# Tuning a nanobody against ribosomal protein uS17m

The target is small ribosomal subunit protein uS17m from Schizosaccharomyces.

Target sequence: MKLNYVGIVISRAMPKTAKVRVAKEKFHPVVKKYVTQYQNYMVQDDLNCNVGDAVTIQPCRPRSATKRFEIIKILSTANRMSPASEISKE

Starting nanobody, numbered sequentially along the chain: QVQLVESGGGLVQAGGSLRLSCVVSGSVSNILREGWYRQAPGKQRELVAAILLGGDLNYVDSVKGRFTISKDNAKKTVYLQMNSLKPEDTADYFCNLNYLPRGFHEVWGQGTQVTVSS

Predicted structure:
Amino acid sequence: MKLNYVGIVISRAMPKTAKVRVAKEKFHPVVKKYVTQYQNYMVQDDLNCNVGDAVTIQPCRPRSATKRFEIIKILSTANRMSPASEISKE
Amino acid sequence: QVQLVESGGGLVQAGGSLRLSCVVSGSVSNILREGWYRQAPGKQRELVAAILLGGDLNYVDSVKGRFTISKDNAKKTVYLQMNSLKPEDTADYFCNLNYLPRGFHEVWGQGTQVTVSS
Repeated sequence: MKLNYVGIVISRAMPKTAKVRVAKEKFHPVVKKYVTQYQNYMVQDDLNCNVGDAVTIQPCRPRSATKRFEIIKILSTANRMSPASEISKE
Repeated sequence: QVQLVESGGGLVQAGGSLRLSCVVSGSVSNILREGWYRQAPGKQRELVAAILLGGDLNYVDSVKGRFTISKDNAKKTVYLQMNSLKPEDTADYFCNLNYLPRGFHEVWGQGTQVTVSS
């Protein structure tokens, strides 16, 4: 089972390691509504991401007791130069 | 379709204040990052302030203590309160939103100009 998540980098306390927060929707059977829950993942960061970056993470072989995911793509960076290219849609 | 409309820019004397507003139209739920960027003439766009998923705030050092980002979910509006404005704050200010679902989405506003005179 290959599950990619999209999240936001919220900290980088150690080299090659980031904490990524993922928003998940869960159905709450008592309230009978979907609710948003957050889950933090400690992930391998070989891309040297910054806090605030939106990233894709995927399962990887365990790197430690808690590090079972890796960042595979930066979707949006906090310091991205984008107004000309993204505004002009190219 | 999510759209962002900025307002509140203008001409202000140094030391003054402005509050920028960014109204979010359309249906959006899983917001990852909402924030304000700015671009001065001849310069690259830079982050000013952001609200990250879960409520954490991120500011560029040059505005800490002077600018405050906030949001009003009922009005679907993100604010940037800018105090103690300096001529170097002169720039075009852009609202930005990163959100889910159905893949990753990034949306920008058209920008609002802030000019700080000495």

All structures and effects described here come from computation, not from experiment.

## 1. Position 58

Leucine in place of Asn58, in the nanobody's CDR2, is predicted to improve binding. The asparagine only grazes target Val51, whereas leucine packs against it, probably a better match for that nonpolar side chain. This variant becomes the parent sequence, the base for new substitutions until another outperforms it.

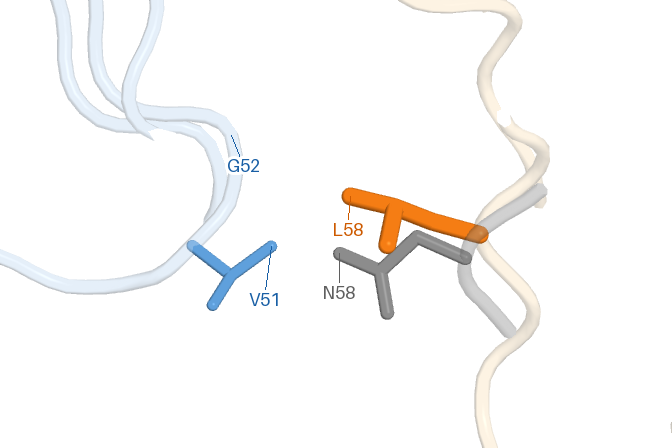
Leucine (orange) in place of Asn58 (gray), with target Val51 and Gly52 (blue). Each close-up shows one of several predicted models, with close polar atoms joined by dashes; a bond that most other predictions lack is treated as absent in the text.

## 2. Position 52

Asparagine in place of Leu52, in CDR2, is predicted to be strongly deleterious. Leucine rests on target Ile8 and Gly52, but asparagine keeps only Ile8. A polar amide seems poorly suited to covering this hydrophobic patch.

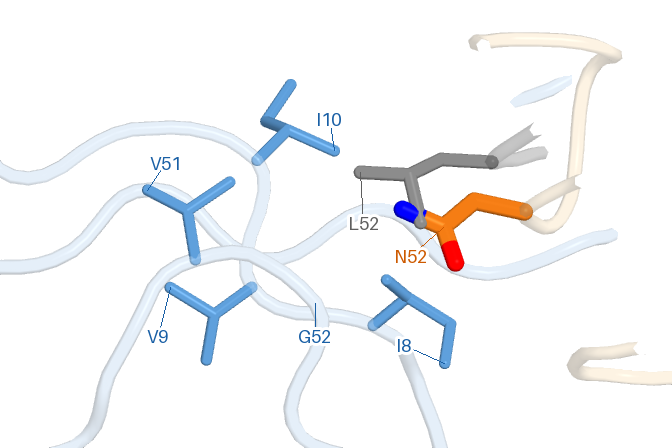
Asparagine in place of Leu52, with target Ile8 and Gly52.

## 3. Positions 53, 54, 56 and 100

This variant puts methionine, glutamine and tyrosine in place of CDR2's Leu53, Gly54 and Asp56, and valine in place of CDR3's Leu100. It underperforms in silico.

Target Arg21 loses its salt bridge to binder Asp56 and its hydrogen bond to the backbone at position 53. Those losses may outweigh the new hydrogen bond it makes with binder Gln54. Val100 still meets target Val6.

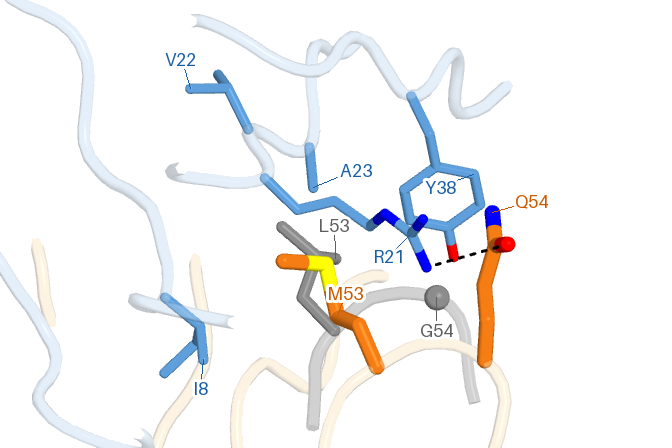
Methionine and glutamine in place of Leu53 and Gly54, with target Arg21 and Tyr38.

## 4. Position 58

Methionine in place of Leu58 is predicted to be neutral. This flexible, nonpolar CDR2 side chain holds on to target Val51 and also reaches Gly52, with no evident payoff. The parent sequence keeps leucine.

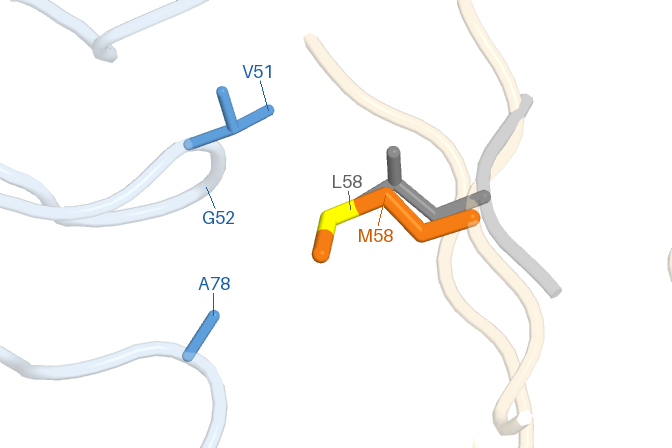
Methionine in place of Leu58, with target Val51 and Gly52.

## 5. Position 33

With aspartate in place of Arg33, in CDR1, the predicted effect is strongly negative. Arginine lies against target Ile8 and Ala78 and hydrogen-bonds to Ser76 and the Gly52 backbone. Aspartate retains only the Ile8 contact, and the nanobody shifts. The short carboxylate presumably cannot stand in for a long hydrogen-bond donor.

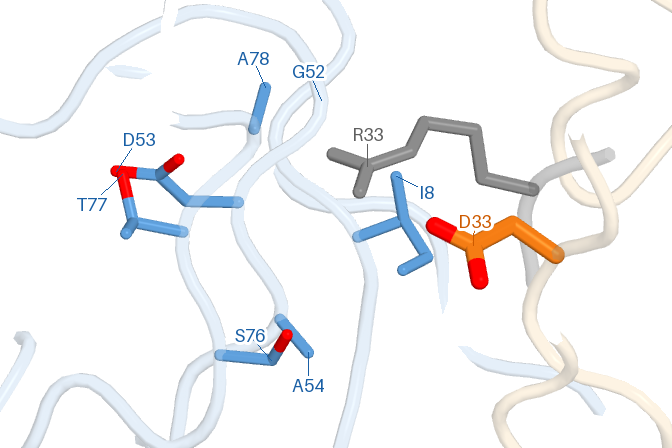
Aspartate in place of Arg33, with target Ile8, Gly52, Ser76 and Ala78.

## 6. Positions 58 and 104

Arginine in place of Leu58 (CDR2), together with valine in place of Phe104 (CDR3), is predicted to impair binding. Arginine maintains contact with target Val51. The likelier cost is at 104, where phenylalanine spans target Ala54, Leu75 and Ser76 but the smaller valine reaches only Leu75.

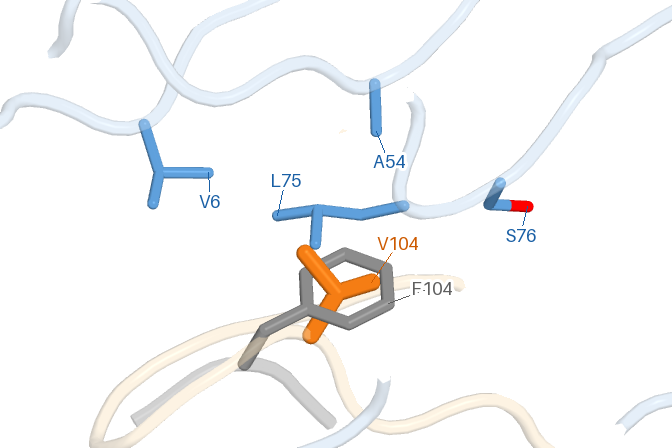
Valine in place of Phe104, with target Ala54, Leu75 and Ser76.

## 7. Position 53

Lysine in place of CDR2's Leu53 underperforms in silico. The backbone hydrogen bond to target Arg21 survives and another forms with Tyr38, but packing against target Val22 and Ala23 disappears. The polar gain apparently does not repay the lost nonpolar contact.

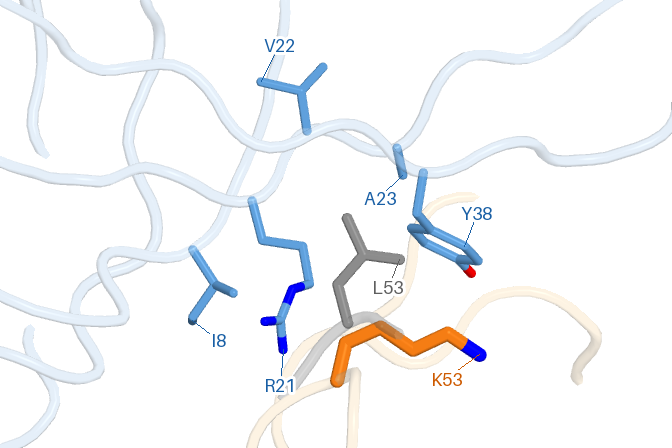
Lysine in place of Leu53, with target Arg21, Val22, Ala23 and Tyr38.

## 8. Positions 30, 52, 53 and 104

All three CDRs change here: tyrosine in place of Asn30, phenylalanine in place of both Leu52 and Leu53, and methionine in place of Phe104. The combination is predicted to diminish binding.

Tyr30 gains a hydrogen bond to target Glu25, and the new phenylalanines preserve the leucines' contacts. However, position 104 loses target Ala54, and binder Leu58 comes off target Val51. Either loss could contribute, though neither is isolated.

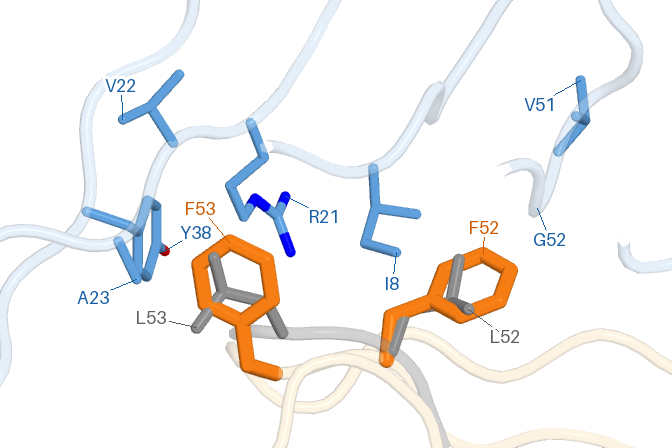
Phenylalanines in place of Leu52 and Leu53, with target Ile8, Arg21, Tyr38 and Gly52.

## 9. Positions 33 and 100

Phenylalanine in place of Arg33 (CDR1) and isoleucine in place of Leu100 (CDR3) are together predicted to be neutral. Arginine's hydrogen bonds vanish, but the ring covers target Ile8 and Gly52, while isoleucine stays on Val6. The nanobody moves, bringing its Asn30 onto target Thr36 and its Leu52 onto target Ile10. Added packing may offset the missing bonds. The parent sequence is unchanged.

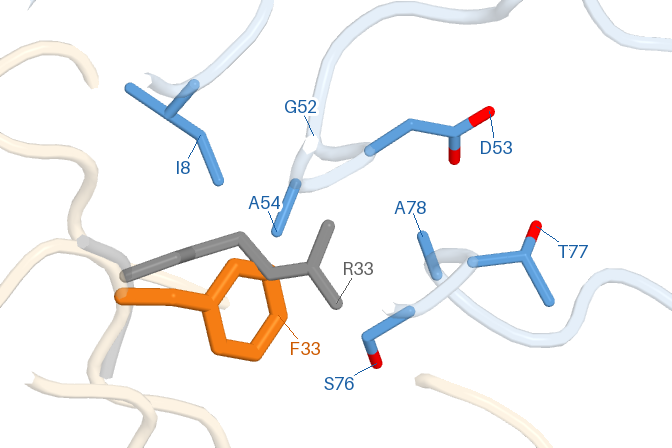
Phenylalanine in place of Arg33, with target Ile8, Gly52 and Ser76.

## 10. Positions 32 and 53

For valine in place of Leu32 (CDR1) plus phenylalanine in place of Leu53 (CDR2), the predicted effect is negative. Both new side chains settle against target Ile8, and position 53 keeps its earlier partners, so the contacts do not explain the result.

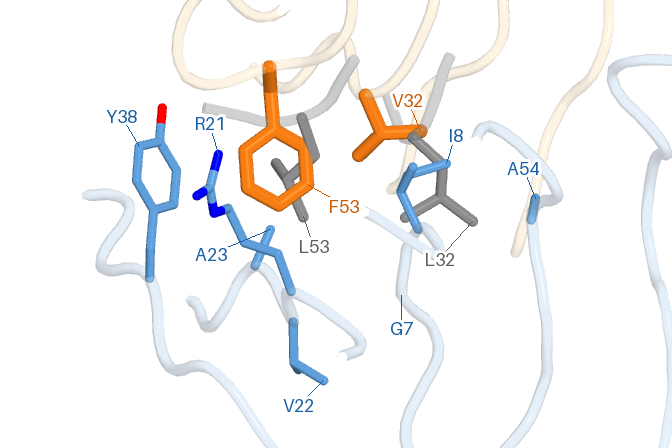
Valine and phenylalanine in place of Leu32 and Leu53, with target Ile8, Arg21 and Tyr38.

## 11. Positions 30 and 101

Arginine in place of Asn30 (CDR1), with glycine in place of Pro101 (CDR3), is predicted to boost binding. Asparagine only skims the surface, whereas the longer arginine packs against target Ala23 and Glu25, bringing positive charge near an acidic side chain. Neither residue at 101 makes a lasting target contact, though glycine could help by loosening the loop. Both substitutions enter the parent sequence, their separate effects unknown.

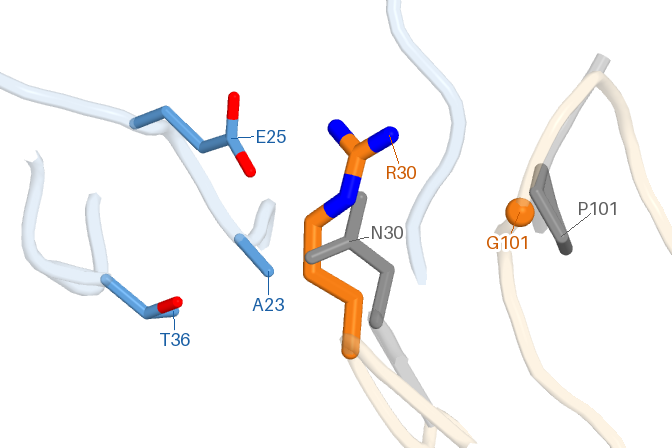
Arginine and glycine in place of Asn30 and Pro101, with target Ala23, Glu25 and Thr36.

## 12. Positions 33, 52, 58 and 100

Across the three CDRs, this variant has lysine in place of Arg33, histidine in place of Leu58, and phenylalanine in place of both Leu52 and Leu100. It outperforms the parent sequence in silico, and all four substitutions are carried forward.

Phe52 covers target Ile10 and Val51 as well as Ile8 and Gly52. Lys33 keeps the hydrogen bond to the target's Gly52 backbone but gives up Ser76 and Ala78. His58 and Phe100 remain on target Val51 and Val6, respectively.

As the nanobody repositions, its framework Leu47 gains target Val51, while its Tyr37 loses a hydrogen bond to target Ala78. Broader hydrophobic coverage plausibly helps, but context matters: Phe52 lacks this extra reach in variant 8.

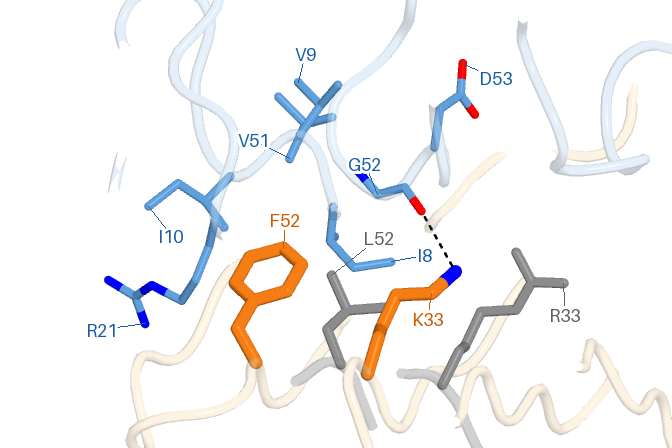
Lysine and phenylalanine in place of Arg33 and Leu52, with target Ile8, Ile10, Val51 and Gly52.

## 13. Positions 32, 52, 56 and 104

The CDR substitutions are tryptophan in place of Leu32, tyrosine in place of Phe52, valine in place of Asp56 and isoleucine in place of Phe104. They are predicted to impair binding severely.

No reliable arrangement of the complex emerges, so the new contacts are unknown. Crowding around target Ile8, which binder Leu32 and Phe52 both touch, is one possible cause. Removing the charge that pairs with target Arg21 is another.

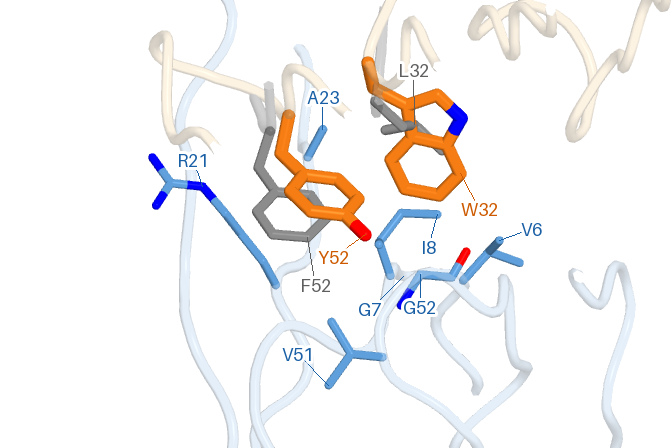
Tryptophan and tyrosine in place of Leu32 and Phe52, with target Ile8, Val51 and Gly52.

## 14. Positions 52, 56, 98 and 105

CDR2 takes leucine and isoleucine in place of Phe52 and Asp56, while CDR3 takes glutamate and glutamine in place of Asn98 and His105. The set is predicted to be deleterious.

Leu52 lets go of target Val51 and Gly52, and Ile56 touches target Ile10 and Arg21 but cannot form the salt bridge. Position 98 trades packing on target Ile8 for a hydrogen bond to Ser76, and 105 still has no stable partner. Lost coverage and charge pairing may share the blame.

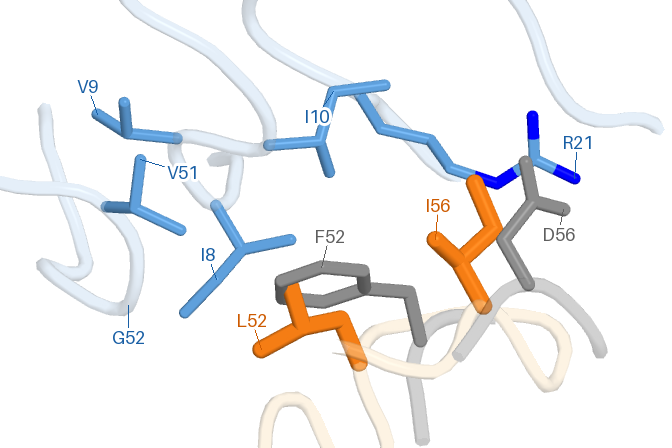
Leucine and isoleucine in place of Phe52 and Asp56, with target Ile10, Arg21 and Val51.

## 15. Positions 32, 53, 100 and 106

With tyrosine in place of Leu32, alanine in place of Leu53, tryptophan in place of Phe100 and aspartate in place of Glu106, the nanobody underperforms in silico.

Tyr32 spreads over more of the target, and Trp100 stays on target Val6. The shortened side chains probably cost more than this gains: CDR2's Ala53 misses target Ala23 and Thr36, and CDR3's Asp106 lacks glutamate's hydrogen bonds to target Thr77. Framework Trp108 also loses its bond to that threonine.

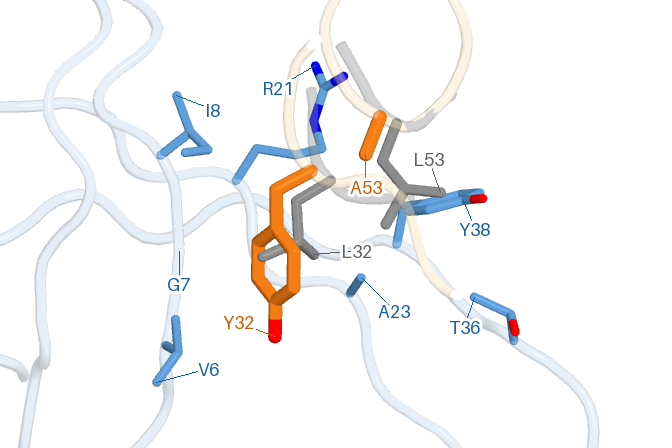
Tyrosine and alanine in place of Leu32 and Leu53, with target Ile8, Ala23, Thr36 and Tyr38.

## 16. Positions 30, 52, 104 and 106

Histidine in place of Arg30, methionine in place of Phe52, and tyrosine in place of both Phe104 and Glu106 are predicted to diminish binding sharply.

CDR1 loses its salt bridge to target Glu25, and CDR2's Met52 holds only target Ile10. In a shifted complex, the CDR3 tyrosines hydrogen-bond to target Ser76 and Ser85, but the bonds to Thr77 are gone. The new polar contacts seem insufficient to offset such widespread losses.

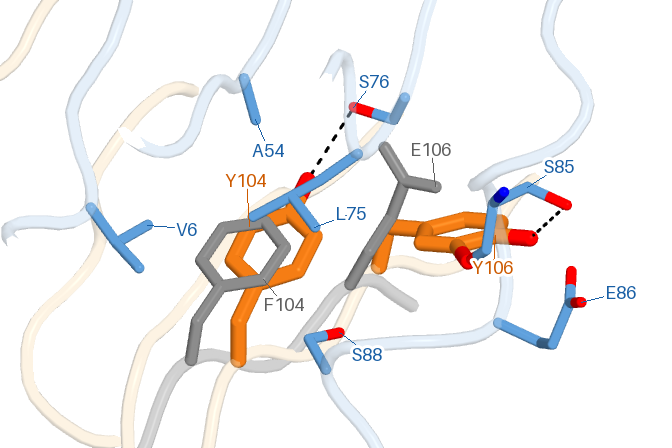
Tyrosines in place of Phe104 and Glu106, with target Leu75, Ser76 and Ser85.

## What this target wants

The best design is variant 12, which far outperforms the starting nanobody in silico. It carries Arg30, Lys33, Phe52, His58, Phe100 and Gly101.

Final sequence: QVQLVESGGGLVQAGGSLRLSCVVSGSVSRILKEGWYRQAPGKQRELVAAIFLGGDLHYVDSVKGRFTISKDNAKKTVYLQMNSLKPEDTADYFCNLNYFGRGFHEVWGQGTQVTVSS

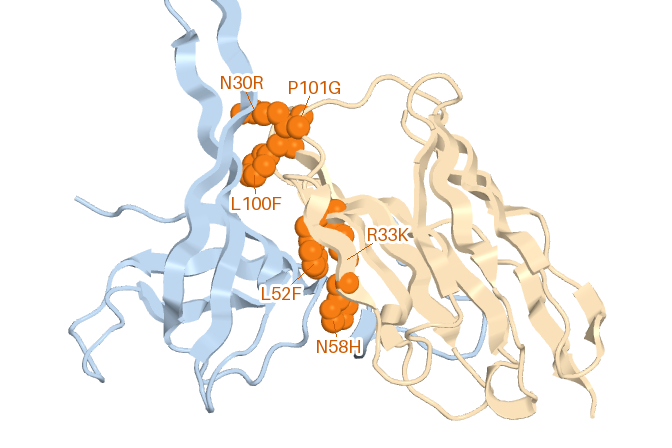
The final complex, with the target pale blue, the nanobody pale orange and substituted side chains as orange spheres.

The predictions favor nonpolar coverage of the target's Val6, Ile8, Ile10, Val51 and Leu75, supplied here largely by phenylalanines at binder positions 52, 100 and 104. They also favor leucine at 53, against target Ala23 and Tyr38. Position 58 accepts several side chains that reach target Val51, and 33 suits a long basic residue, though an aromatic ring appears tolerable.

Around this core, the favored design pairs binder Arg30 with target Glu25, binder Asp56 with target Arg21, and binder Glu106 with target Thr77. The evidence for these pairings and for the phenylalanines comes from combined substitutions, so their individual worth is inferred.

The clearest things to avoid are aspartate at 33, asparagine at 52 and lysine at 53. More tentatively, the predictions disfavor removing the acid at 56 or shrinking the side chains at 53, 104 and 106.